# Reshaping a nanobody interface on CcmA

The starting design was a nanobody that laid CDR2 and CDR3 across a run of strands in the bacterial cell shape determination protein CcmA, with CDR1 at the margin.

Target sequence: MADMDTAGVIGRGLFIKGELHGEEDLIIEGRVEGEITLKKHLVIESTGIILADIQTENITIKGEMRGNMSATDKVAIHSEARVVGDIVAPRVVIEDGAKFKGHIEMRVKS

Starting nanobody: EVQLLESGGGLVQAGDSLRLSCAASGRTSSIKIMGWFRQAPGKEREFVAAIILFVGSPYYADSVKGRFTISRDNAKNTVYLQMNSLKPEDTAIYYCAALRRLGIRRIRDLELYDYWGQGTQVTVSS

Folding the sequences together gives this model.
């Protein structure tokens, strides 16, 4: 099966501790601790557990996220997400049912 | 680790402008926030400005808002503080500081900052 996107995937059974850097989309189903710096879209799936600061363009959270986030475009927190941390981004979307604790600063793009 | 080197200080008259620079070296990829603090004689060190390097979001103390502008050049690992309309009360040693964590809510908290420069003197005569 050809992967029709260029996203990387950190699978459900993986536990990574360190600094992740990337220039493409990243989908996280497993556990990541430390720091994440990307250029595009980070997707934390419902099984994903992130204990990290995140810097990227877009973040979509369906699972557990603890840490601070800076995004150049958008942070989207889905209805099953559990998020603790501070966010700076031009747009933040929180779906009904999401659990969020933290501080949000919505900043226009500069 | 990380070393911070300030430059650009000096003696100016009220109403003048100065531009401070802070160049970071060493393990600079670990730095998320850089900022400026200042300490006047007989006073405690206070927050002036900071910037989140990845998104370029600036933060200012109320006393300098509208007069000072912080900016960054990530390729040079350098931040700048453009200080316009200087007043005698801006006289202080200006310290560059860097923070490894993305401490958005506490960006003004000097105790959170991991690395500090040696400072550069700014003197504004009336």
């Amino acid at each position: 099966m050809a992967d029709m996107d260029t996203a990387g995937v950190i699978g459900r059974g993986l536990f990574i501790k360190g600094e992740l850097h990337g220039e493409e989309d990243l989908i996280i189903e497993g556990r990541v601790e430390g720091e994440i710096t990307l250029k595009k879209h980070l997707v934390i799936e419902s099984t994903g557990i992130i204990l990290a600061d995140i810097q990227t363009e877009n973040i979509t959270i369906k699972g557990e996220m603890r840490g601070n986030m800076s995004a150049t475009d958008k942070v989207a927190i889905h209805s099953e997400a559990r998020v603790v941390g501070d966010i700076v981004a031009p747009r933040v979307v929180i779906e009904d049912g999401a659990k969020f604790k933290g501080h949000i600063e919505m900043r226009v793009k500069s | 680790e990380v070393q911070l080197l300030e430059s650009g200080g000096g003696l100016v008259q009220a109403g003048d402008s100065l531009r401070l620079s802070c160049a970071a070296s060493g393990r600079t990829s670990s730095i998320k926030i850089m900022g400026w603090f200042r300490q006047a004689p007989g006073k405690e060190r206070e927050f002036v400005a900071a910037i989140i390097l990845f998104v370029g979001s600036p933060y200012y103390a109320d006393s300098v808002k509208g007069r000072f502008t912080i900016s960054r050049d990530n390729a040079k690992n350098t931040v700048y503080l453009q200080m316009n309309s200087l007043k005698p009360e801006d006289t202080a040693i200006y310290y560059c500081a860097a923070l490894r964590r993305l401490g958005i809510r506490r960006i003004r908290d000097l105790e959170l900052y991991d690395y500090w420069g040696q400072g550069t003197q700014v003197t504004v005569s009336s």

All structures and changes in binding described here were computed, not measured. Numbering is sequential along each chain rather than following an antibody scheme, and residues are the nanobody's unless labelled as the target's.

In CDR2, Phe54 lay against target Gln55, Thr56 and Thr72, and Val55 against target Ser70, Ala71 and Thr72, while Pro58 and Tyr59 engaged the stretch around target Glu105 and Arg107. In CDR3, Leu102 covered target Asp53, Asn68, Met69 and Ser70, and Ile104 covered target Asp86, Ile87 and Val88. Lys32, Arg101 and Arg105 formed salt bridges with target Glu35, Asp53 and Asp86, respectively. Each design was compared with its parent, the best design up to that point.

## 1. Ser57Tyr

Ser57, in CDR2, only grazed target Val88 and Arg107. With tyrosine there, predicted affinity increased, and this design became the parent. The ring rested against both residues, probably covering nonpolar surface that serine was too small to bury.

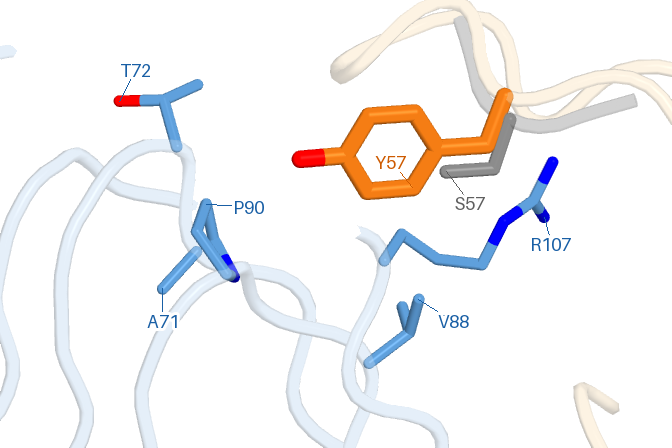
Ser57Tyr, with the old side chain in gray, the new one in orange, and target residues including Val88 and Arg107 in blue. Throughout, dashed lines are the polar contacts of just the one model drawn; the description keeps to bonds found in a majority of the models.

## 2. Leu102Thr + Ile104Tyr

Besides its packing, Leu102 made backbone hydrogen bonds with target Asp53 and Asn68; Ile104 touched target Asp86, Ile87, Val88 and Glu105. The modelled interface deteriorated, and the parent was kept. Threonine lost those bonds and no longer reached target Met69 or Ser70. Tyrosine leaned on target Asn68 and Val88 and hydrogen-bonded to target Ser70. Either mutation could have spoiled the fit of CDR3.

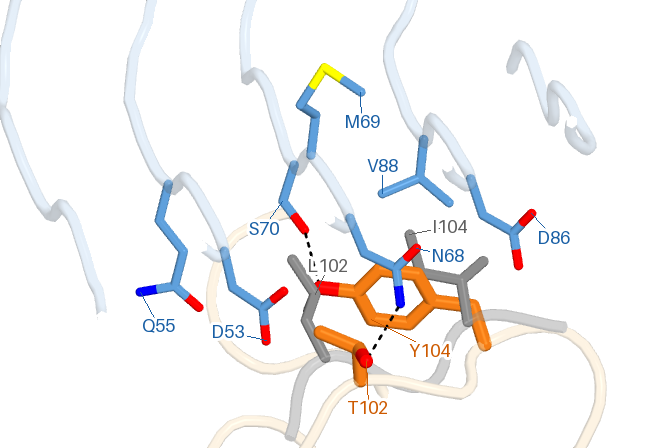
Leu102Thr + Ile104Tyr among target Asp53, Asn68, Ser70 and Val88.

## 3. Pro58Met + Ile104Asn

Pro58 had a backbone hydrogen bond with target Arg107, and Ile104 sat on the patch around target Ile87. Predicted affinity was essentially unchanged, so neither mutation was retained. Methionine preserved the backbone bond. Asparagine kept its packing only against target Val88 but hydrogen-bonded to target Glu105, which may have offset the loss.

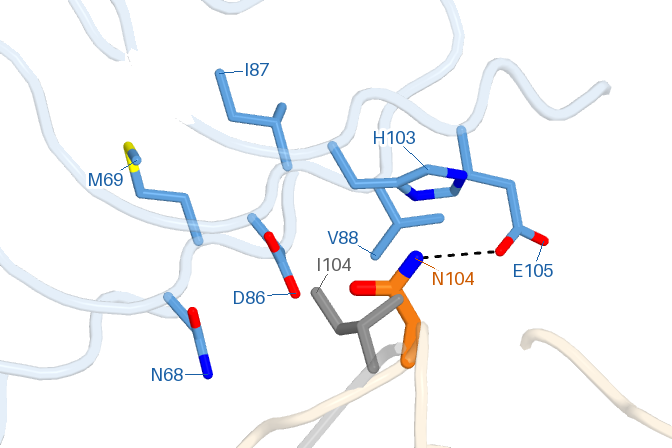
Ile104Asn beside target Asp86, Ile87, Val88 and Glu105.

## 4. Phe54Ile + Arg105Leu

Phe54 spanned target Thr37, Gln55, Thr56 and Thr72, while Arg105 paired with target Asp86 and lay against target His103. This design was expected to be a much weaker binder and was dropped. It could not be placed reliably on CcmA, leaving no new contacts to interpret. Losing the broad ring, the charge or both may have been responsible.

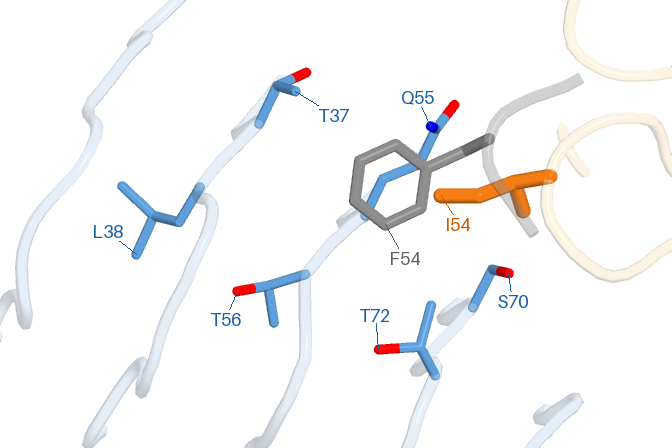
Phe54Ile with target Thr37, Gln55, Thr56 and Thr72.

## 5. Tyr59Arg

Tyr59 rested on target Glu105 and hydrogen-bonded to both it and target Arg107. The mutation was predicted to weaken binding and was not kept. Arginine formed a salt bridge with target Glu105 but also brought its charge close to target Arg107. That repulsion, together with the missing ring, plausibly outweighed the new ion pair.

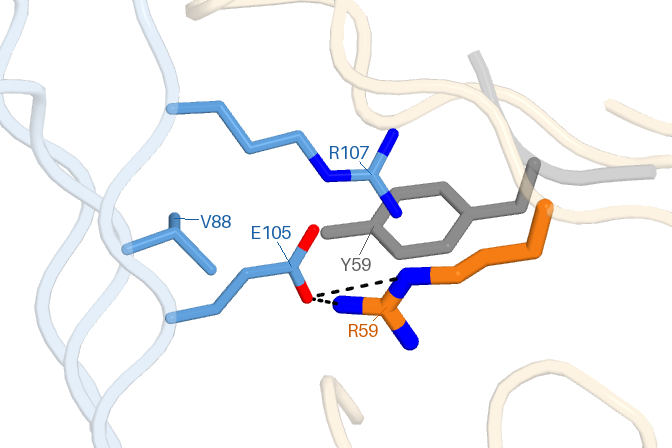
Tyr59Arg near target Val88, Glu105 and Arg107.

## 6. Pro58Ser + Gly103Val

Pro58 met target Arg107 through a backbone hydrogen bond, and Gly103, in CDR3, just brushed target Asn68. The modelled interface improved, and both mutations were carried forward. Serine kept the bond and valine remained as peripheral as glycine, so the contacts did not explain the gain. Altered loop flexibility was one possibility.

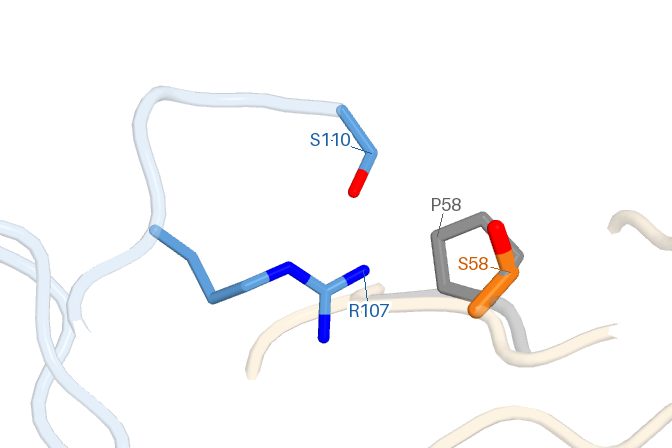
Pro58Ser alongside target Arg107 and Ser110.

## 7. Gly56Leu + Leu102Asn

The backbone of Gly56, in CDR2, bonded to target Ser110, and Leu102 occupied its site between target Asp53 and Ser70. Predicted affinity decreased sharply, and the parent stood. Leu56 touched target Lys109 but lacked the glycine's bond. Asn102 hydrogen-bonded to target Ser70 while giving up most of the leucine's packing. Both loops had lost something, so the cost could not be assigned to one.

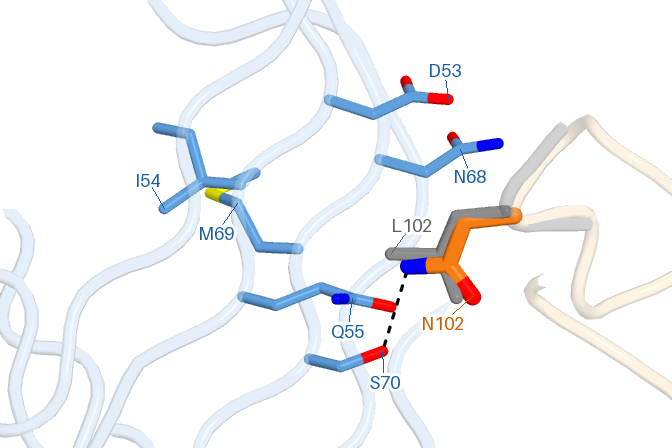
Leu102Asn amid target Asp53, Asn68, Met69 and Ser70.

## 8. Tyr57Asp

Tyr57 lay against target Val88 and Arg107. Aspartate was predicted to weaken binding greatly and was rejected. It still touched both residues but made no salt bridge with the arginine, and Phe54 lost contact with target Thr37. The likely penalty was stripping water from a carboxylate to press it against a valine.

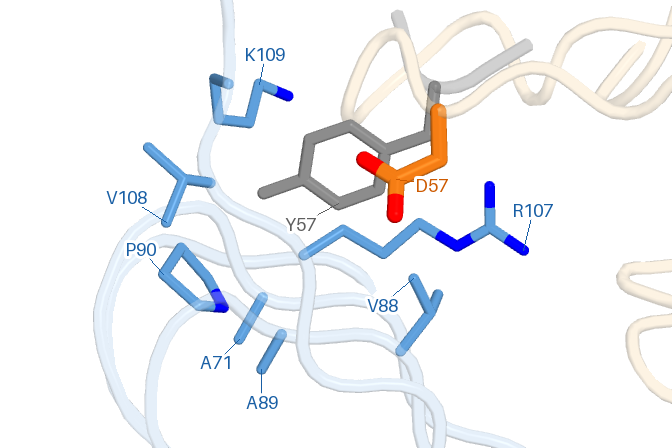
Tyr57Asp with target Val88, Pro90 and Arg107.

## 9. Lys32Arg + Tyr59Leu

Lys32, in CDR1, paired with target Glu35 and leaned on target Gln55; Tyr59 hydrogen-bonded to target Glu105 and Arg107. The result was expected to be a weaker binder and was set aside. Arginine kept the salt bridge but not the packing. Leucine found no stable contact, and the neighbouring Ser58 lost its backbone bond to target Arg107. Losses at either site may have contributed.

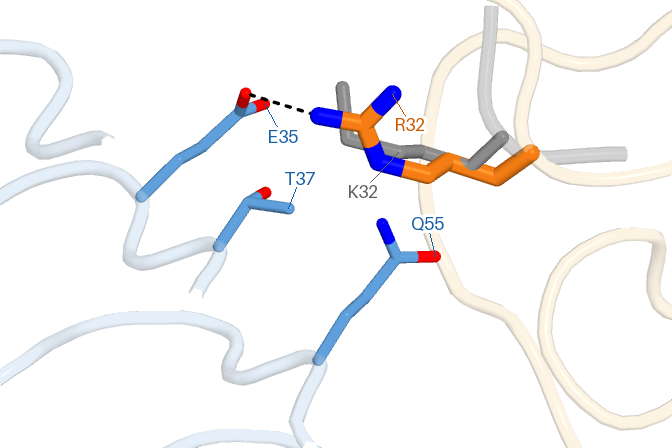
Lys32Arg near target Glu35, Thr37 and Gln55.

## 10. Tyr57Asp + Ile104Phe

Tyr57 and Ile104 both touched target Val88, the former also reaching target Arg107 and the latter target Asp86, Ile87 and Glu105. The modelled interface deteriorated badly, leaving the parent in place. Asp57 touched only target Arg107. Phenylalanine extended to target Met69 and Ser70, while Leu102 lost its packing against target Asn68 and Met69, suggesting crowding. Since Tyr57Asp alone had been very costly, the ring's own effect remained uncertain.

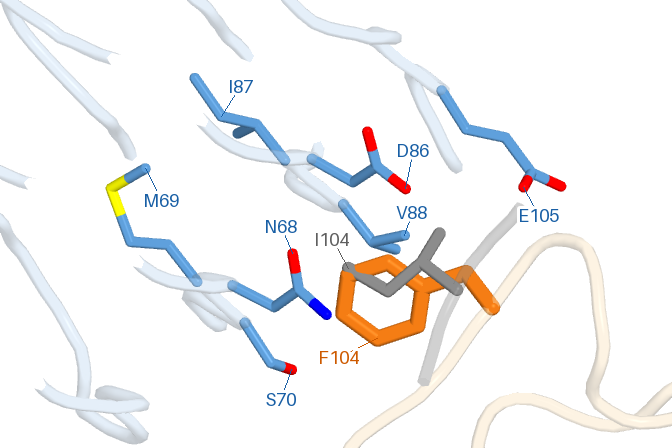
Ile104Phe among target Met69, Ser70, Asp86, Ile87 and Val88.

## 11. Tyr57Val + Arg100Gly

Tyr57 covered target Val88 and Arg107, whereas Arg100, in CDR3, scarcely reached target Glu35. Predicted affinity increased, making this the new parent. Valine kept both of the tyrosine's contacts, and glycine stayed marginal. Gly56 now made a backbone-to-backbone hydrogen bond with target Ser110, and Ser58 gained a backbone bond to the same residue, although framework Arg72 came near the like charge of target Lys109. A compact side chain may have let CDR2 settle against the target's tail, but the two mutations were not separated.

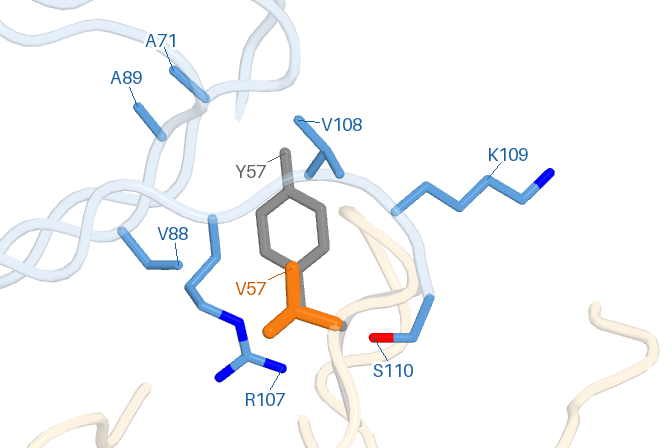
Tyr57Val beside target Val88, Arg107, Lys109 and Ser110.

## 12. Arg101Tyr + Leu102Asn

In this parent Arg101 only skimmed target Asp53, while Leu102 still covered target Asp53, Asn68, Met69 and Ser70. The pair was predicted to weaken binding severely and was discarded. Tyrosine had no lasting contact. Asparagine kept the backbone bond to target Asn68 and added a hydrogen bond to target Ser70, but the packing disappeared. As in design 7, a polar bond seemed a poor substitute for leucine's bulk, though neither design isolated that mutation.

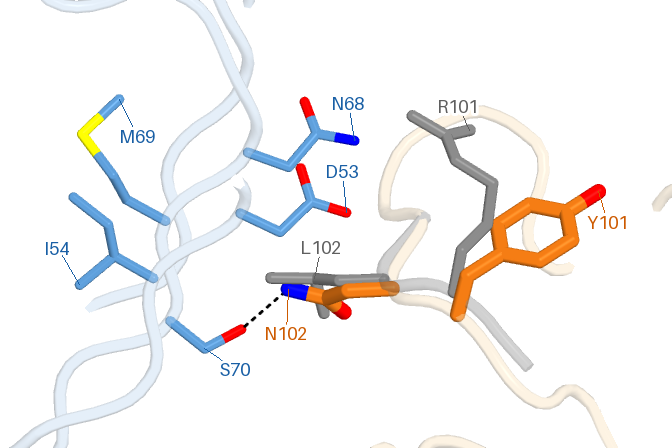
Arg101Tyr + Leu102Asn with target Asp53, Asn68, Met69 and Ser70.

## 13. Gly100Asp

Gly100 had only a glancing contact with target Glu35. Predicted affinity stayed about level, and the parent kept its glycine. Aspartate was equally peripheral, presumably too far from the glutamate for repulsion to matter.

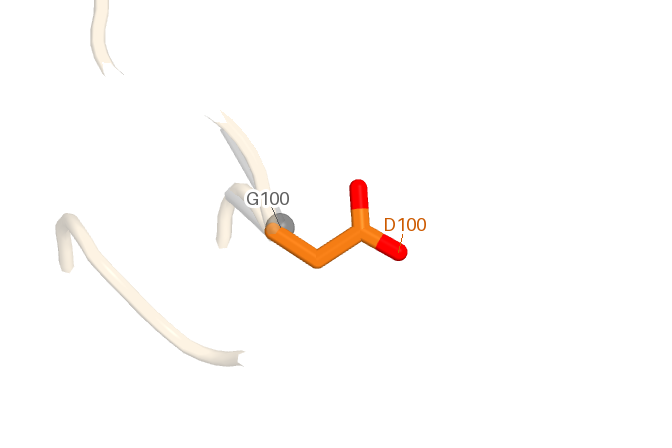
Gly100Asp, with no target residue close enough to be drawn.

## 14. Val57Ile + Tyr59Asn

Val57 sat against target Val88 and Arg107, and Tyr59 both rested on and hydrogen-bonded to target Glu105. The modelled interface deteriorated, and neither mutation was adopted. Isoleucine added contacts with target Val108 and Lys109, but asparagine hardly reached target Glu105 or Arg107. The extra packing apparently did not make up for the tyrosine.

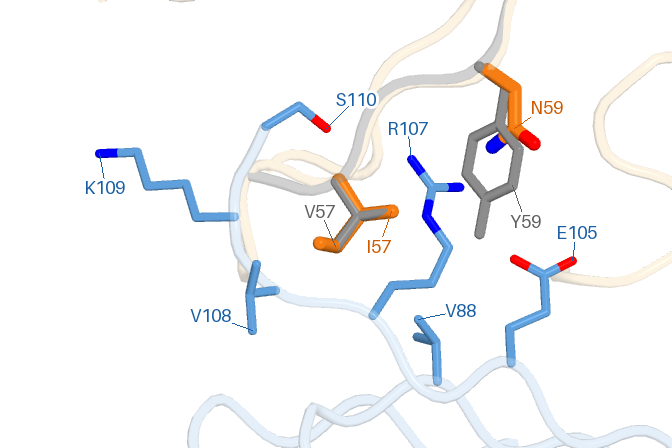
Val57Ile + Tyr59Asn near target Val88, Glu105, Arg107, Val108 and Lys109.

## 15. Tyr59Ser + Gly100Asp

Tyr59 held target Glu105, while Gly100 lay at the fringe near target Glu35. This design was expected to be a far weaker binder and went no further. Serine made no persistent contact, and aspartate stayed at the fringe. Because Gly100Asp alone had been neutral, removing the tyrosine was the likelier cause.

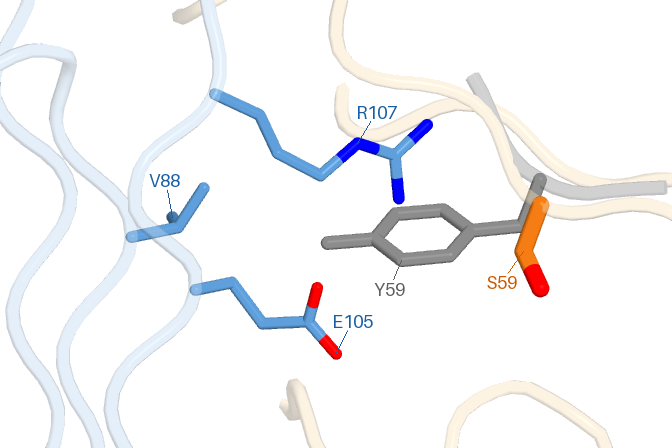
Tyr59Ser with target Val88, Glu105 and Arg107.

## 16. Arg101Leu + Arg105Ile

Arg101 lightly touched target Asp53; Arg105 lay along target Asp86 and His103, forming a salt bridge with the aspartate. Predicted affinity decreased steeply, so both arginines stayed. Leucine made no stable contact. Isoleucine kept both packing partners but could not form the bridge, and Val55 lost target Thr72. Together with design 4, this pointed to a need for the charge of Arg105, although it was never mutated alone.

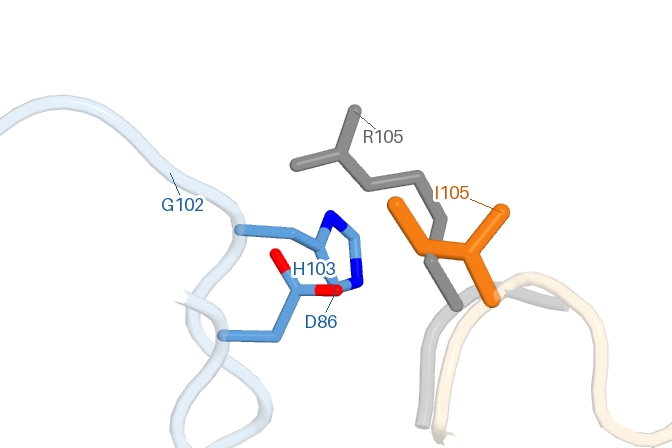
Arg105Ile beside target Asp86, Gly102 and His103.

## 17. Tyr59Asn

Tyr59, packed against and hydrogen-bonded to target Glu105, was the only residue changed. The mutation was predicted to weaken binding, and the parent was retained. Asparagine again only grazed target Glu105 and Arg107, probably being too short to take over the tyrosine's role. This loss could by itself account for the outcome of design 14.

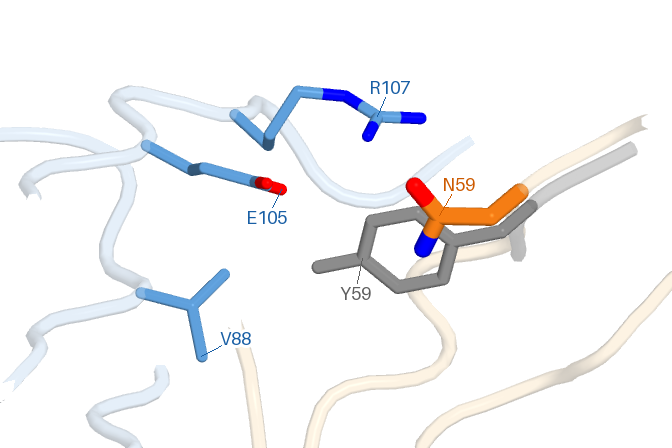
Tyr59Asn near target Val88, Glu105 and Arg107.

## The final design

The best overall was design 11, which differed from the start by Ser57Val + Pro58Ser + Arg100Gly + Gly103Val. It was expected to be a much stronger binder than the starting nanobody, and its interface was modelled with confidence.

Final nanobody: EVQLLESGGGLVQAGDSLRLSCAASGRTSSIKIMGWFRQAPGKEREFVAAIILFVGVSYYADSVKGRFTISRDNAKNTVYLQMNSLKPEDTAIYYCAALGRLVIRRIRDLELYDYWGQGTQVTVSS

Most of the original packing remained, while the CDR2 backbone now bonded to target Ser110 as well as target Arg107. In CDR1, Arg27 formed a salt bridge with target Glu19.

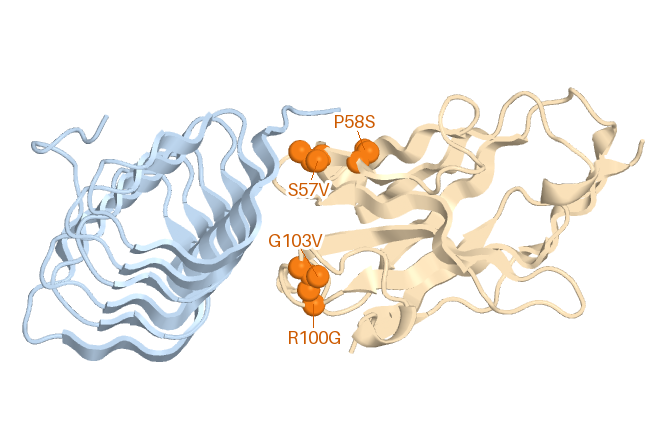
The whole final complex, with CcmA in pale blue, the nanobody in pale orange and the side chains that differ from the start as orange spheres.

## What CcmA wants from a binder

The predictions favored hydrophobic side chains across the target's strands, supplied by Phe54, Val55, Leu102 and Ile104, with basic partners for its carboxylates: Arg105 for target Asp86 and Lys32 for target Glu35. That evidence came from contacts and paired mutations, and Val55 was never varied. Position 104 tolerated asparagine in one pairing, whereas both designs with a ring there fared worse. Designs with a polar residue at 102 or an uncharged one at 105 also lost ground.

The clearest preferences lay in CDR2. Position 57 favored an uncharged side chain, such as valine or tyrosine, able to cover target Val88 and Arg107; aspartate was the residue to avoid. Position 59 favored tyrosine, with the reach to pack against and hydrogen-bond to target Glu105. Every design that shortened it, or replaced it with a positive charge beside target Arg107, had lower predicted affinity.